The binder, an antibody Fv, covers a mostly helical surface of an HRDC domain-containing protein from Deinococcus, along with the short tail that ends the target chain.

Target sequence: MPPPPSRARAKNTAILDRLRGSPLAASPLLAAEAGPPPNPDAAPQVAEALRELRRELSRESGHSAYVVYPNSALEALAQAQPRTLGALRGVPGLGEKRIAAYGERIVNAVNTALGD

Starting binder: VH: EVQLVESGGGLVQPGGSLRLSCAASGFTISLYPIHWVRQAPGKGLEWVARIVVSLNKIRYADSVKGRFTISADTSKNTAYLQMNSLRAEDTAVYYCAKNGPGSYTRELGVWGQGTLVTVSS VL: DIQMTQSPSSLSASVGDRVTITCRASQDLYKYSQNQLAWYQQKPGKAPKLLIYWATTLQSGVPSRFSGSGSGTDFTLTISSLQPEDFATYYCQQDRSSPYTFGQGTKVEIK

Structure prediction before any mutation:
Amino acid sequence: MPPPPSRARAKNTAILDRLRGSPLAASPLLAAEAGPPPNPDAAPQVAEALRELRRELSRESGHSAYVVYPNSALEALAQAQPRTLGALRGVPGLGEKRIAAYGERIVNAVNTALGD
Amino acid sequence: EVQLVESGGGLVQPGGSLRLSCAASGFTISLYPIHWVRQAPGKGLEWVARIVVSLNKIRYADSVKGRFTISADTSKNTAYLQMNSLRAEDTAVYYCAKNGPGSYTRELGVWGQGTLVTVSS
Amino acid sequence: DIQMTQSPSSLSASVGDRVTITCRASQDLYKYSQNQLAWYQQKPGKAPKLLIYWATTLQSGVPSRFSGSGSGTDFTLTISSLQPEDFATYYCQQDRSSPYTFGQGTKVEIK
Repeated sequence: MPPPPSRARAKNTAILDRLRGSPLAASPLLAAEAGPPPNPDAAPQVAEALRELRRELSRESGHSAYVVYPNSALEALAQAQPRTLGALRGVPGLGEKRIAAYGERIVNAVNTALGD
Repeated sequence: EVQLVESGGGLVQPGGSLRLSCAASGFTISLYPIHWVRQAPGKGLEWVARIVVSLNKIRYADSVKGRFTISADTSKNTAYLQMNSLRAEDTAVYYCAKNGPGSYTRELGVWGQGTLVTVSS
Repeated sequence: DIQMTQSPSSLSASVGDRVTITCRASQDLYKYSQNQLAWYQQKPGKAPKLLIYWATTLQSGVPSRFSGSGSGTDFTLTISSLQPEDFATYYCQQDRSSPYTFGQGTKVEIK
């Protein structure tokens, strides 16, 4: 958990009043920065986008589909639906080498598939 | 291989309605965003609407919101633009377009030929 | 909404000239690790044709005399040596966020 948000707010009387009556575990400030939670209904669409991307990356790099990213990482990506490069670090099967090589393309494809 | 073909344009009076079709081939429309873009005679391009069929995520330009409805029939691999309460300023060639051609990139890489809608008394 | 302003609105040039068209966005177009800016060519009576996406990436099949540059809010399309088939209208478009707005267009005419 990062330190408390530093805004015109910690500073903000309205936020303090609401915190007394609301669970802080799902803080709106943290949720807004992390983006929308994964939508399980969208996982098949994201998975298809990642299969298409993997084909393209395999062709461009000359690496096999498995070397680009295996099906287990693809499935983890479809479930996690990472919206940022930073969110890729939490995805099983995506180490720093794959993130450096393909991460920007993955983030763009996920967000586009999600209609954003 | 990937193609979009618009149809359904024609002459209509102000206040009237018209439905445009965008028939897709070479890909499955439920898996990709489909856009409508229009161009008034002698004018520039104006984005109108987009649908992500499988997620039923829809966006409209403010100029058409409430009057136009984008939809799709996956069994026919066809998107539609239902245009109601038409005005003279809706006169344009209407294009449908697909995102890509890269893997889920956002640019409009595939366009139909367009269909002309004329709204005139 | 993100406004897109192209400059110039029109230009006259000769075959072989270097042509530069600019596009300015009212907001930063960087999103999802890319500059979300595309360039299109349109000839009379035809649908637009994609030239460049992500500001600098040339679409397959587009001649290498076309190039894109810029980032953030300021972008440029360059035709290094204008050919007879390049007389057309050129549009930029942001695809960062809805509504996915186009510039007003730049008409390139033969001198």

Numbering runs sequentially along each chain. Binder residues are marked VH or VL, and unmarked residues are the target's. All structures and outcomes here are computed, not measured. Each step modifies the parent sequence, the best design up to that point.

With Y to W at VH position 32 and G to L at VH position 102, does the binder become less sticky?

Prediction: Yes, far less sticky. In the parent sequence, VH Y32 in CDR-H1 only grazes E52, and VH G102 in CDR-H3 grazes E56. The variant cannot be placed reliably. Added bulk may be responsible, but neither substitution can be singled out, and both are dropped.

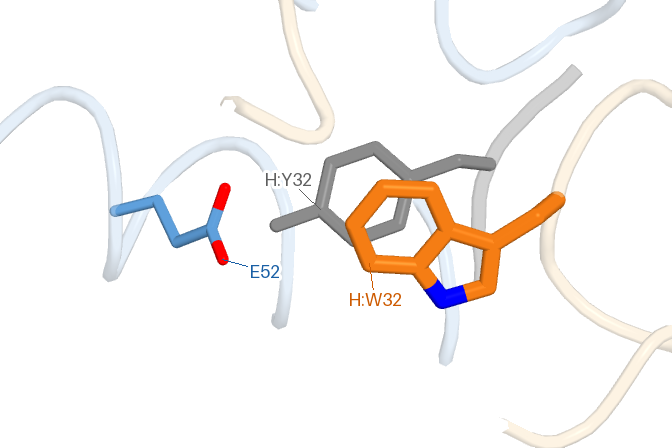
Y to W at VH position 32 beside E52, with the old side chain gray, the new one orange and target residues blue. Throughout, dashed lines are the polar contacts of just the one model drawn; some don't hold up in repeat predictions, and the text doesn't count them.

After S to F at VH position 103, does the binder attach better?

Prediction: No, it attaches far less well. This CDR-H3 serine rests against L53 and hydrogen-bonds to E56 through both backbone and side chain. Phenylalanine yields no dependable pose, perhaps because a large ring replaces a hydroxyl suited to the acidic neighbor. Serine stays.

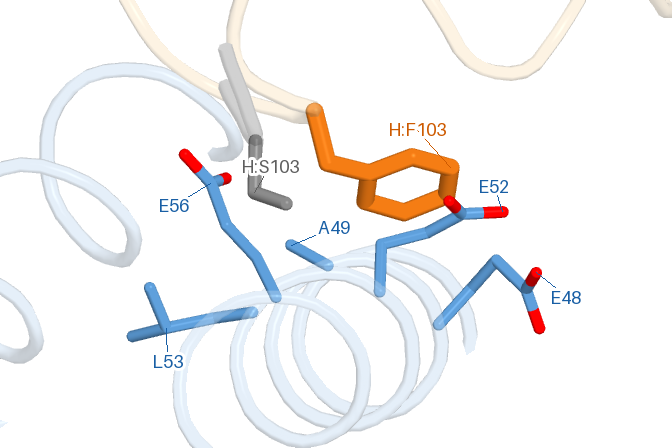
S to F at VH position 103, overlaid on the parent pose near E52, L53 and E56.

Does P to L at VH position 33, with Y to F at VL position 32, improve or spoil binding?

Prediction: It spoils it badly. VH P33 only brushes T112, while VL Y32 in CDR-L1 lies against N111 and D116. The variant has no clear placement. Losing either proline's rigidity or tyrosine's hydroxyl could matter, and the parent sequence stands.

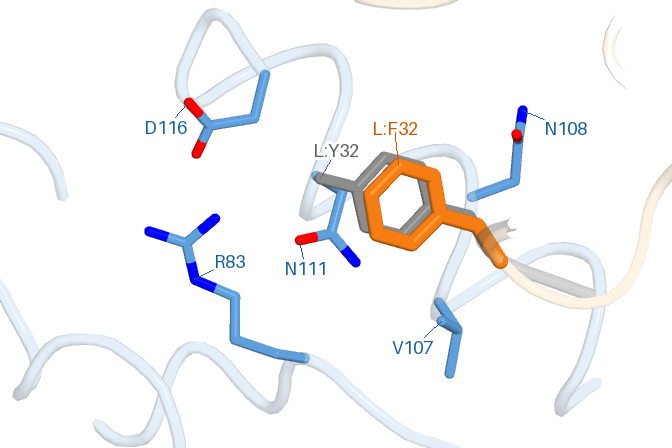
Y to F at VL position 32, overlaid on the parent pose near N108, N111 and D116.

Is G to L at VH position 102, with S to E at VH position 103, beneficial, detrimental or neutral?

Prediction: Strongly detrimental. Both original residues sit by E56, so glutamate may bring like charges together, while leucine may crowd the loop. No trustworthy pose emerges to settle this, and neither is kept.

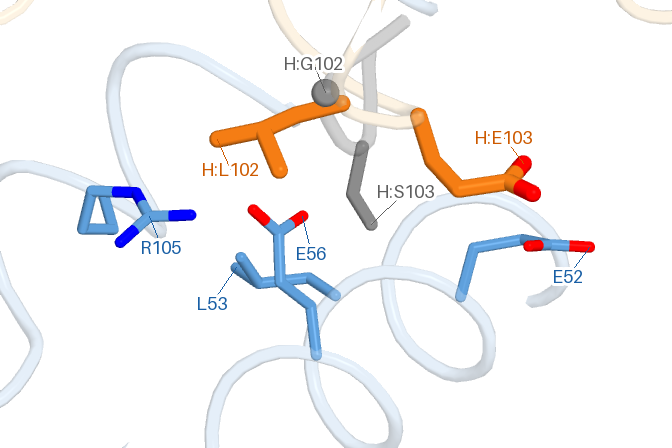
G to L at VH position 102 and S to E at VH position 103, overlaid on the parent pose near E52, L53 and E56.

With R to S at VH position 106 and S to G at VL position 33, is the binder less sticky?

Prediction: Yes, less sticky. VH R106 in CDR-H3 leans on T112 and hydrogen-bonds to the D116 backbone, and VL S33 in CDR-L1 meets E104. Neither smaller replacement holds a consistent contact, and the binder sits differently. The pair is discarded.

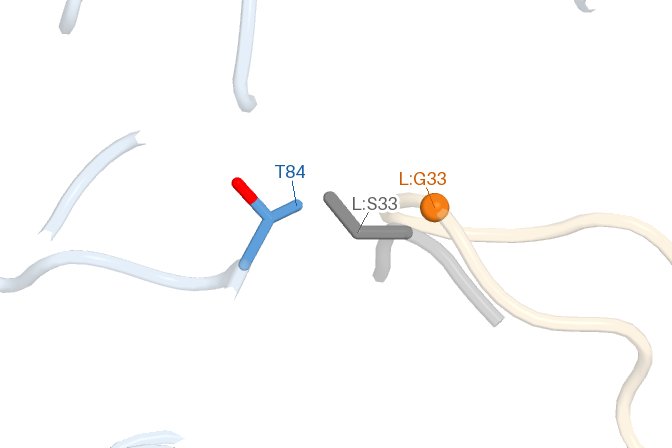
S to G at VL position 33 near T84, with the parent overlaid on the new pose.

Does the binder attach better with R to S at VH position 106 alone?

Prediction: No, it attaches far less well. Serine is probably too short to replace arginine's contacts with T112 and D116, and the placement becomes uncertain. Arginine stays.

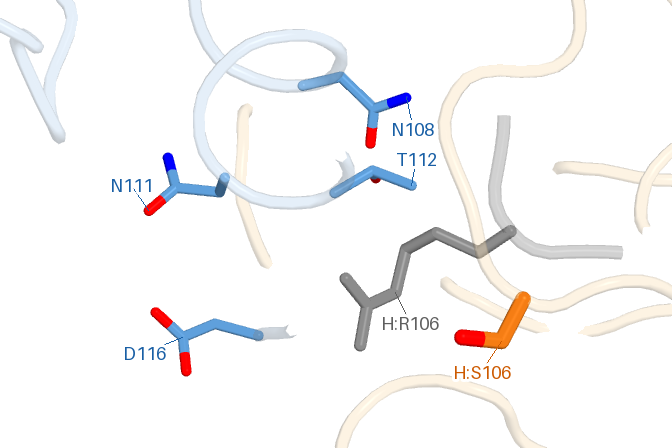
R to S at VH position 106, overlaid on the parent pose near T112 and D116.

Does S to G at VL position 33, on its own, help or harm binding?

Prediction: It harms it greatly. Glycine removes the side chain that meets E104 and may loosen the loop. No reliable pose results, so it is rejected. Each single substitution thus fares worse than the pair, which the contacts do not explain.

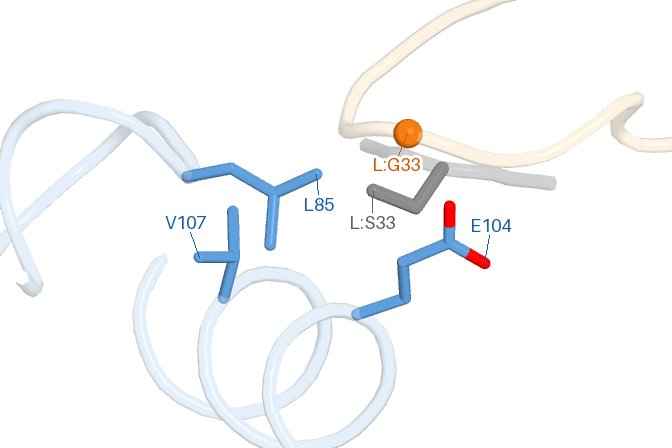
S to G at VL position 33 beside L85, E104 and V107.

Which label fits R to P at VH position 106: beneficial, detrimental or neutral?

Prediction: Strongly detrimental. Like serine, proline cannot supply arginine's long reach to the D116 backbone, which may be why this variant also lacks a settled pose. The parent sequence is unchanged.

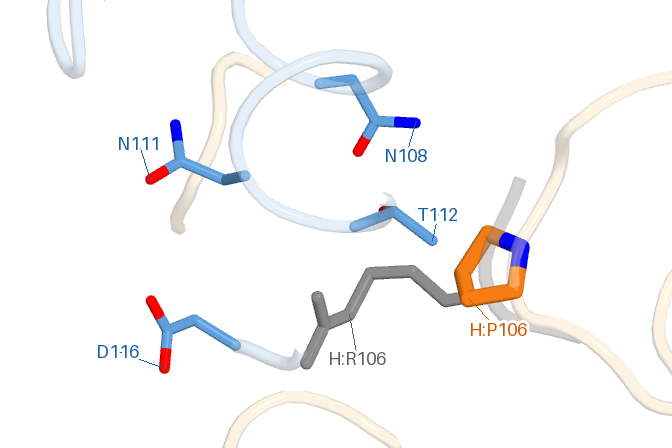
R to P at VH position 106, overlaid on the parent pose near T112 and D116.

With S to G at VH position 54 and S to M at VL position 33, does the binder lose stickiness?

Prediction: No, it becomes stickier. VL M33 reaches beyond E104 to the nonpolar L85 and V107, while VH G54 in CDR-H2 gives up serine's hydrogen bond to Q45. The pose shifts: VH Y104 gains contact with E52 and L53, VH K57 loses its salt bridge to D116, and VH S103 loses a hydrogen bond to E56. Methionine's hydrophobic contacts plausibly help, though their effect is not isolated. Both substitutions carry forward.

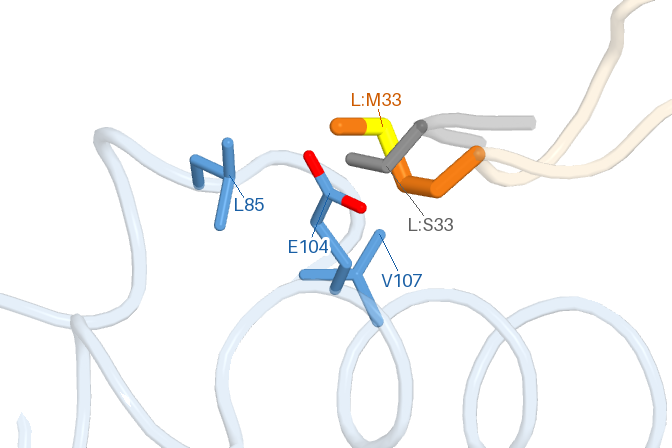
S to M at VL position 33 beside L85, E104 and V107.

After M to F at VL position 33, does the binder attach better than before?

Prediction: Yes, far better. Phenylalanine touches the same L85, E104 and V107, suggesting that a rigid ring fits this patch better than a flexible chain. VH K57 also regains its salt bridge, and VH R106 adds a hydrogen bond to T112. This becomes the parent sequence.

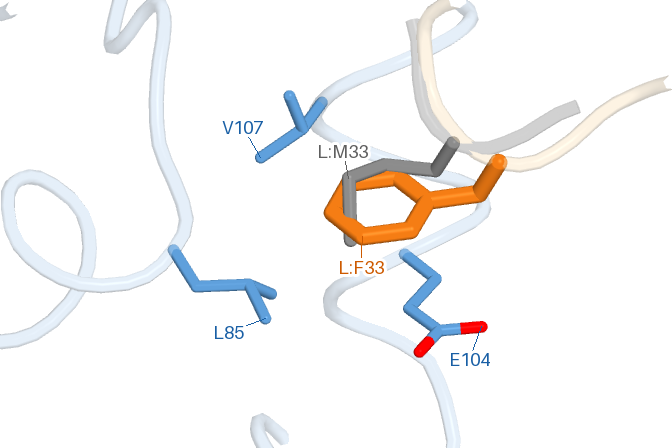
M to F at VL position 33 beside L85, E104 and V107.

Does T to Q at VH position 105, with F to W at VL position 33, improve or spoil binding?

Prediction: It spoils it severely. VH position 105 in CDR-H3 only skims T112 with either residue. Tryptophan keeps phenylalanine's partners and adds a hydrogen bond to E104, while VH Y104 loses touch with A49. These contacts do not explain so large a decline. Neither substitution is kept.

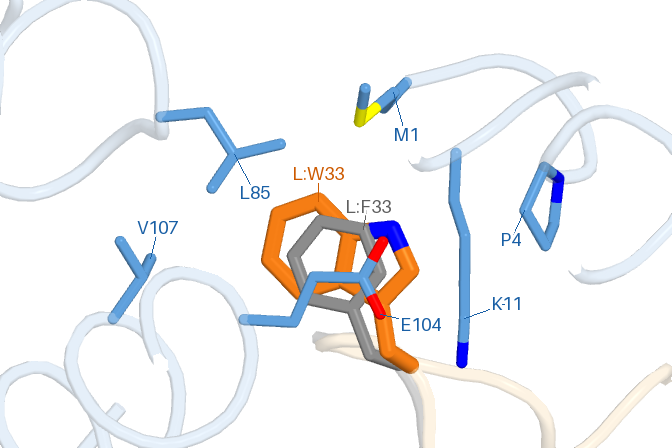
F to W at VL position 33 near L85, E104 and V107, with the parent overlaid on the new pose.

Is L to Y at VH position 31, with P to Q at VH position 33, beneficial, detrimental or neutral?

Prediction: Beneficial. In CDR-H1, leucine lies against P44 and E48; tyrosine keeps E48 and hydrogen-bonds to Q45 through its own backbone. Glutamine bonds to the T112 backbone, where proline has no lasting contact. Either new bond may contribute, and both substitutions join the parent sequence.

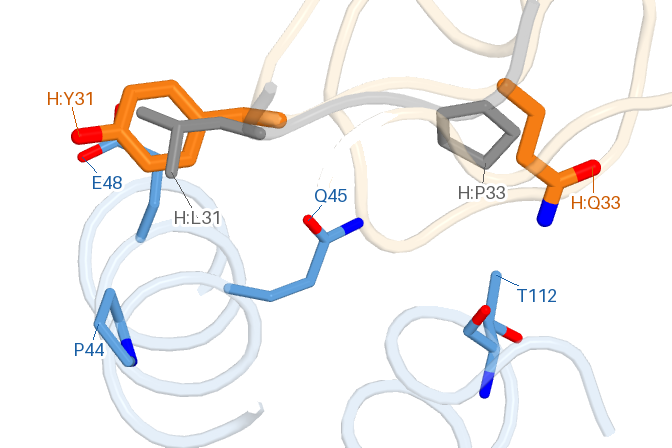
L to Y at VH position 31 and P to Q at VH position 33, with P44, Q45, E48 and T112.

With Q to N at VH position 33 and G to F at VH position 102, does the binder become less sticky?

Prediction: No, about equally sticky. The shorter asparagine loses the bond to T112 and merely brushes Q45. Phenylalanine settles against E56, whereas glycine only grazes E52. Loss and gain may cancel, and the parent sequence stays.

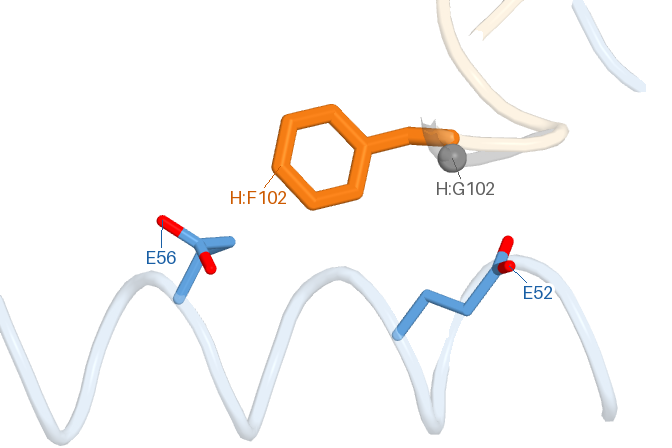
G to F at VH position 102 beside E52 and E56.

After Y to D at VH position 31, does the binder attach better?

Prediction: No, it attaches far less well. Tyrosine contacts Q45 and E48, but aspartate leaves no credible pose and is dropped. Both leucine and tyrosine are accommodated here, so a short, negative side chain is probably repelled by E48.

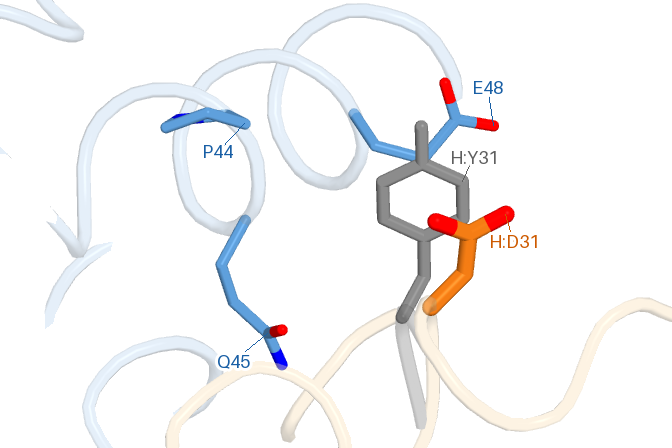
Y to D at VH position 31, overlaid on the parent pose near P44, Q45 and E48.

The best design carries VH Y31, VH Q33, VH G54 and VL F33, and is predicted to bind far better than the start, with a confidently modelled interface.

Final binder: VH: EVQLVESGGGLVQPGGSLRLSCAASGFTISYYQIHWVRQAPGKGLEWVARIVVGLNKIRYADSVKGRFTISADTSKNTAYLQMNSLRAEDTAVYYCAKNGPGSYTRELGVWGQGTLVTVSS VL: DIQMTQSPSSLSASVGDRVTITCRASQDLYKYFQNQLAWYQQKPGKAPKLLIYWATTLQSGVPSRFSGSGSGTDFTLTISSLQPEDFATYYCQQDRSSPYTFGQGTKVEIK

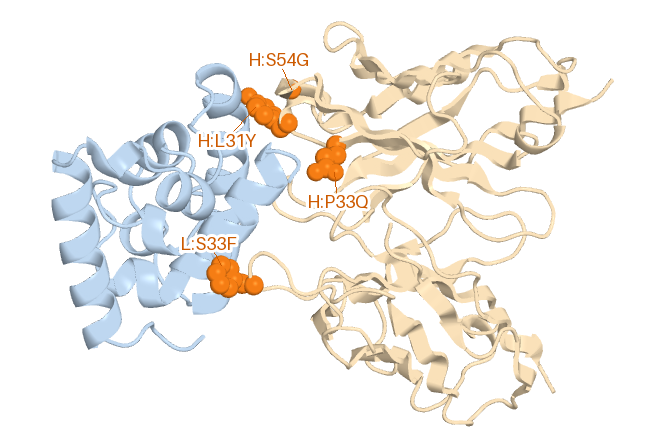
The final complex, with the target pale blue, the binder pale orange and side chains that differ from the start as orange spheres.

What does this target want from a binder?

The predictions most clearly favor phenylalanine at VL position 33, against L85, E104 and V107. They also favor arginine at VH position 106, reaching T112 and D116, and a small hydroxyl-bearing residue at VH position 103, whose final partner is E52. VH Y31 and VH Q33 are favored as a pair. VH Y104 on the helices and VH R50, VH L55 and VH K57 near the tail also support the modelled interface, though none is varied.

The predictions argue against an acidic residue at VH position 31, phenylalanine at VH position 103, serine or proline at VH position 106, and glycine at VL position 33. Tryptophan at VL position 33 and glutamate at VH position 103 are suspect too, although each is tried only alongside another substitution.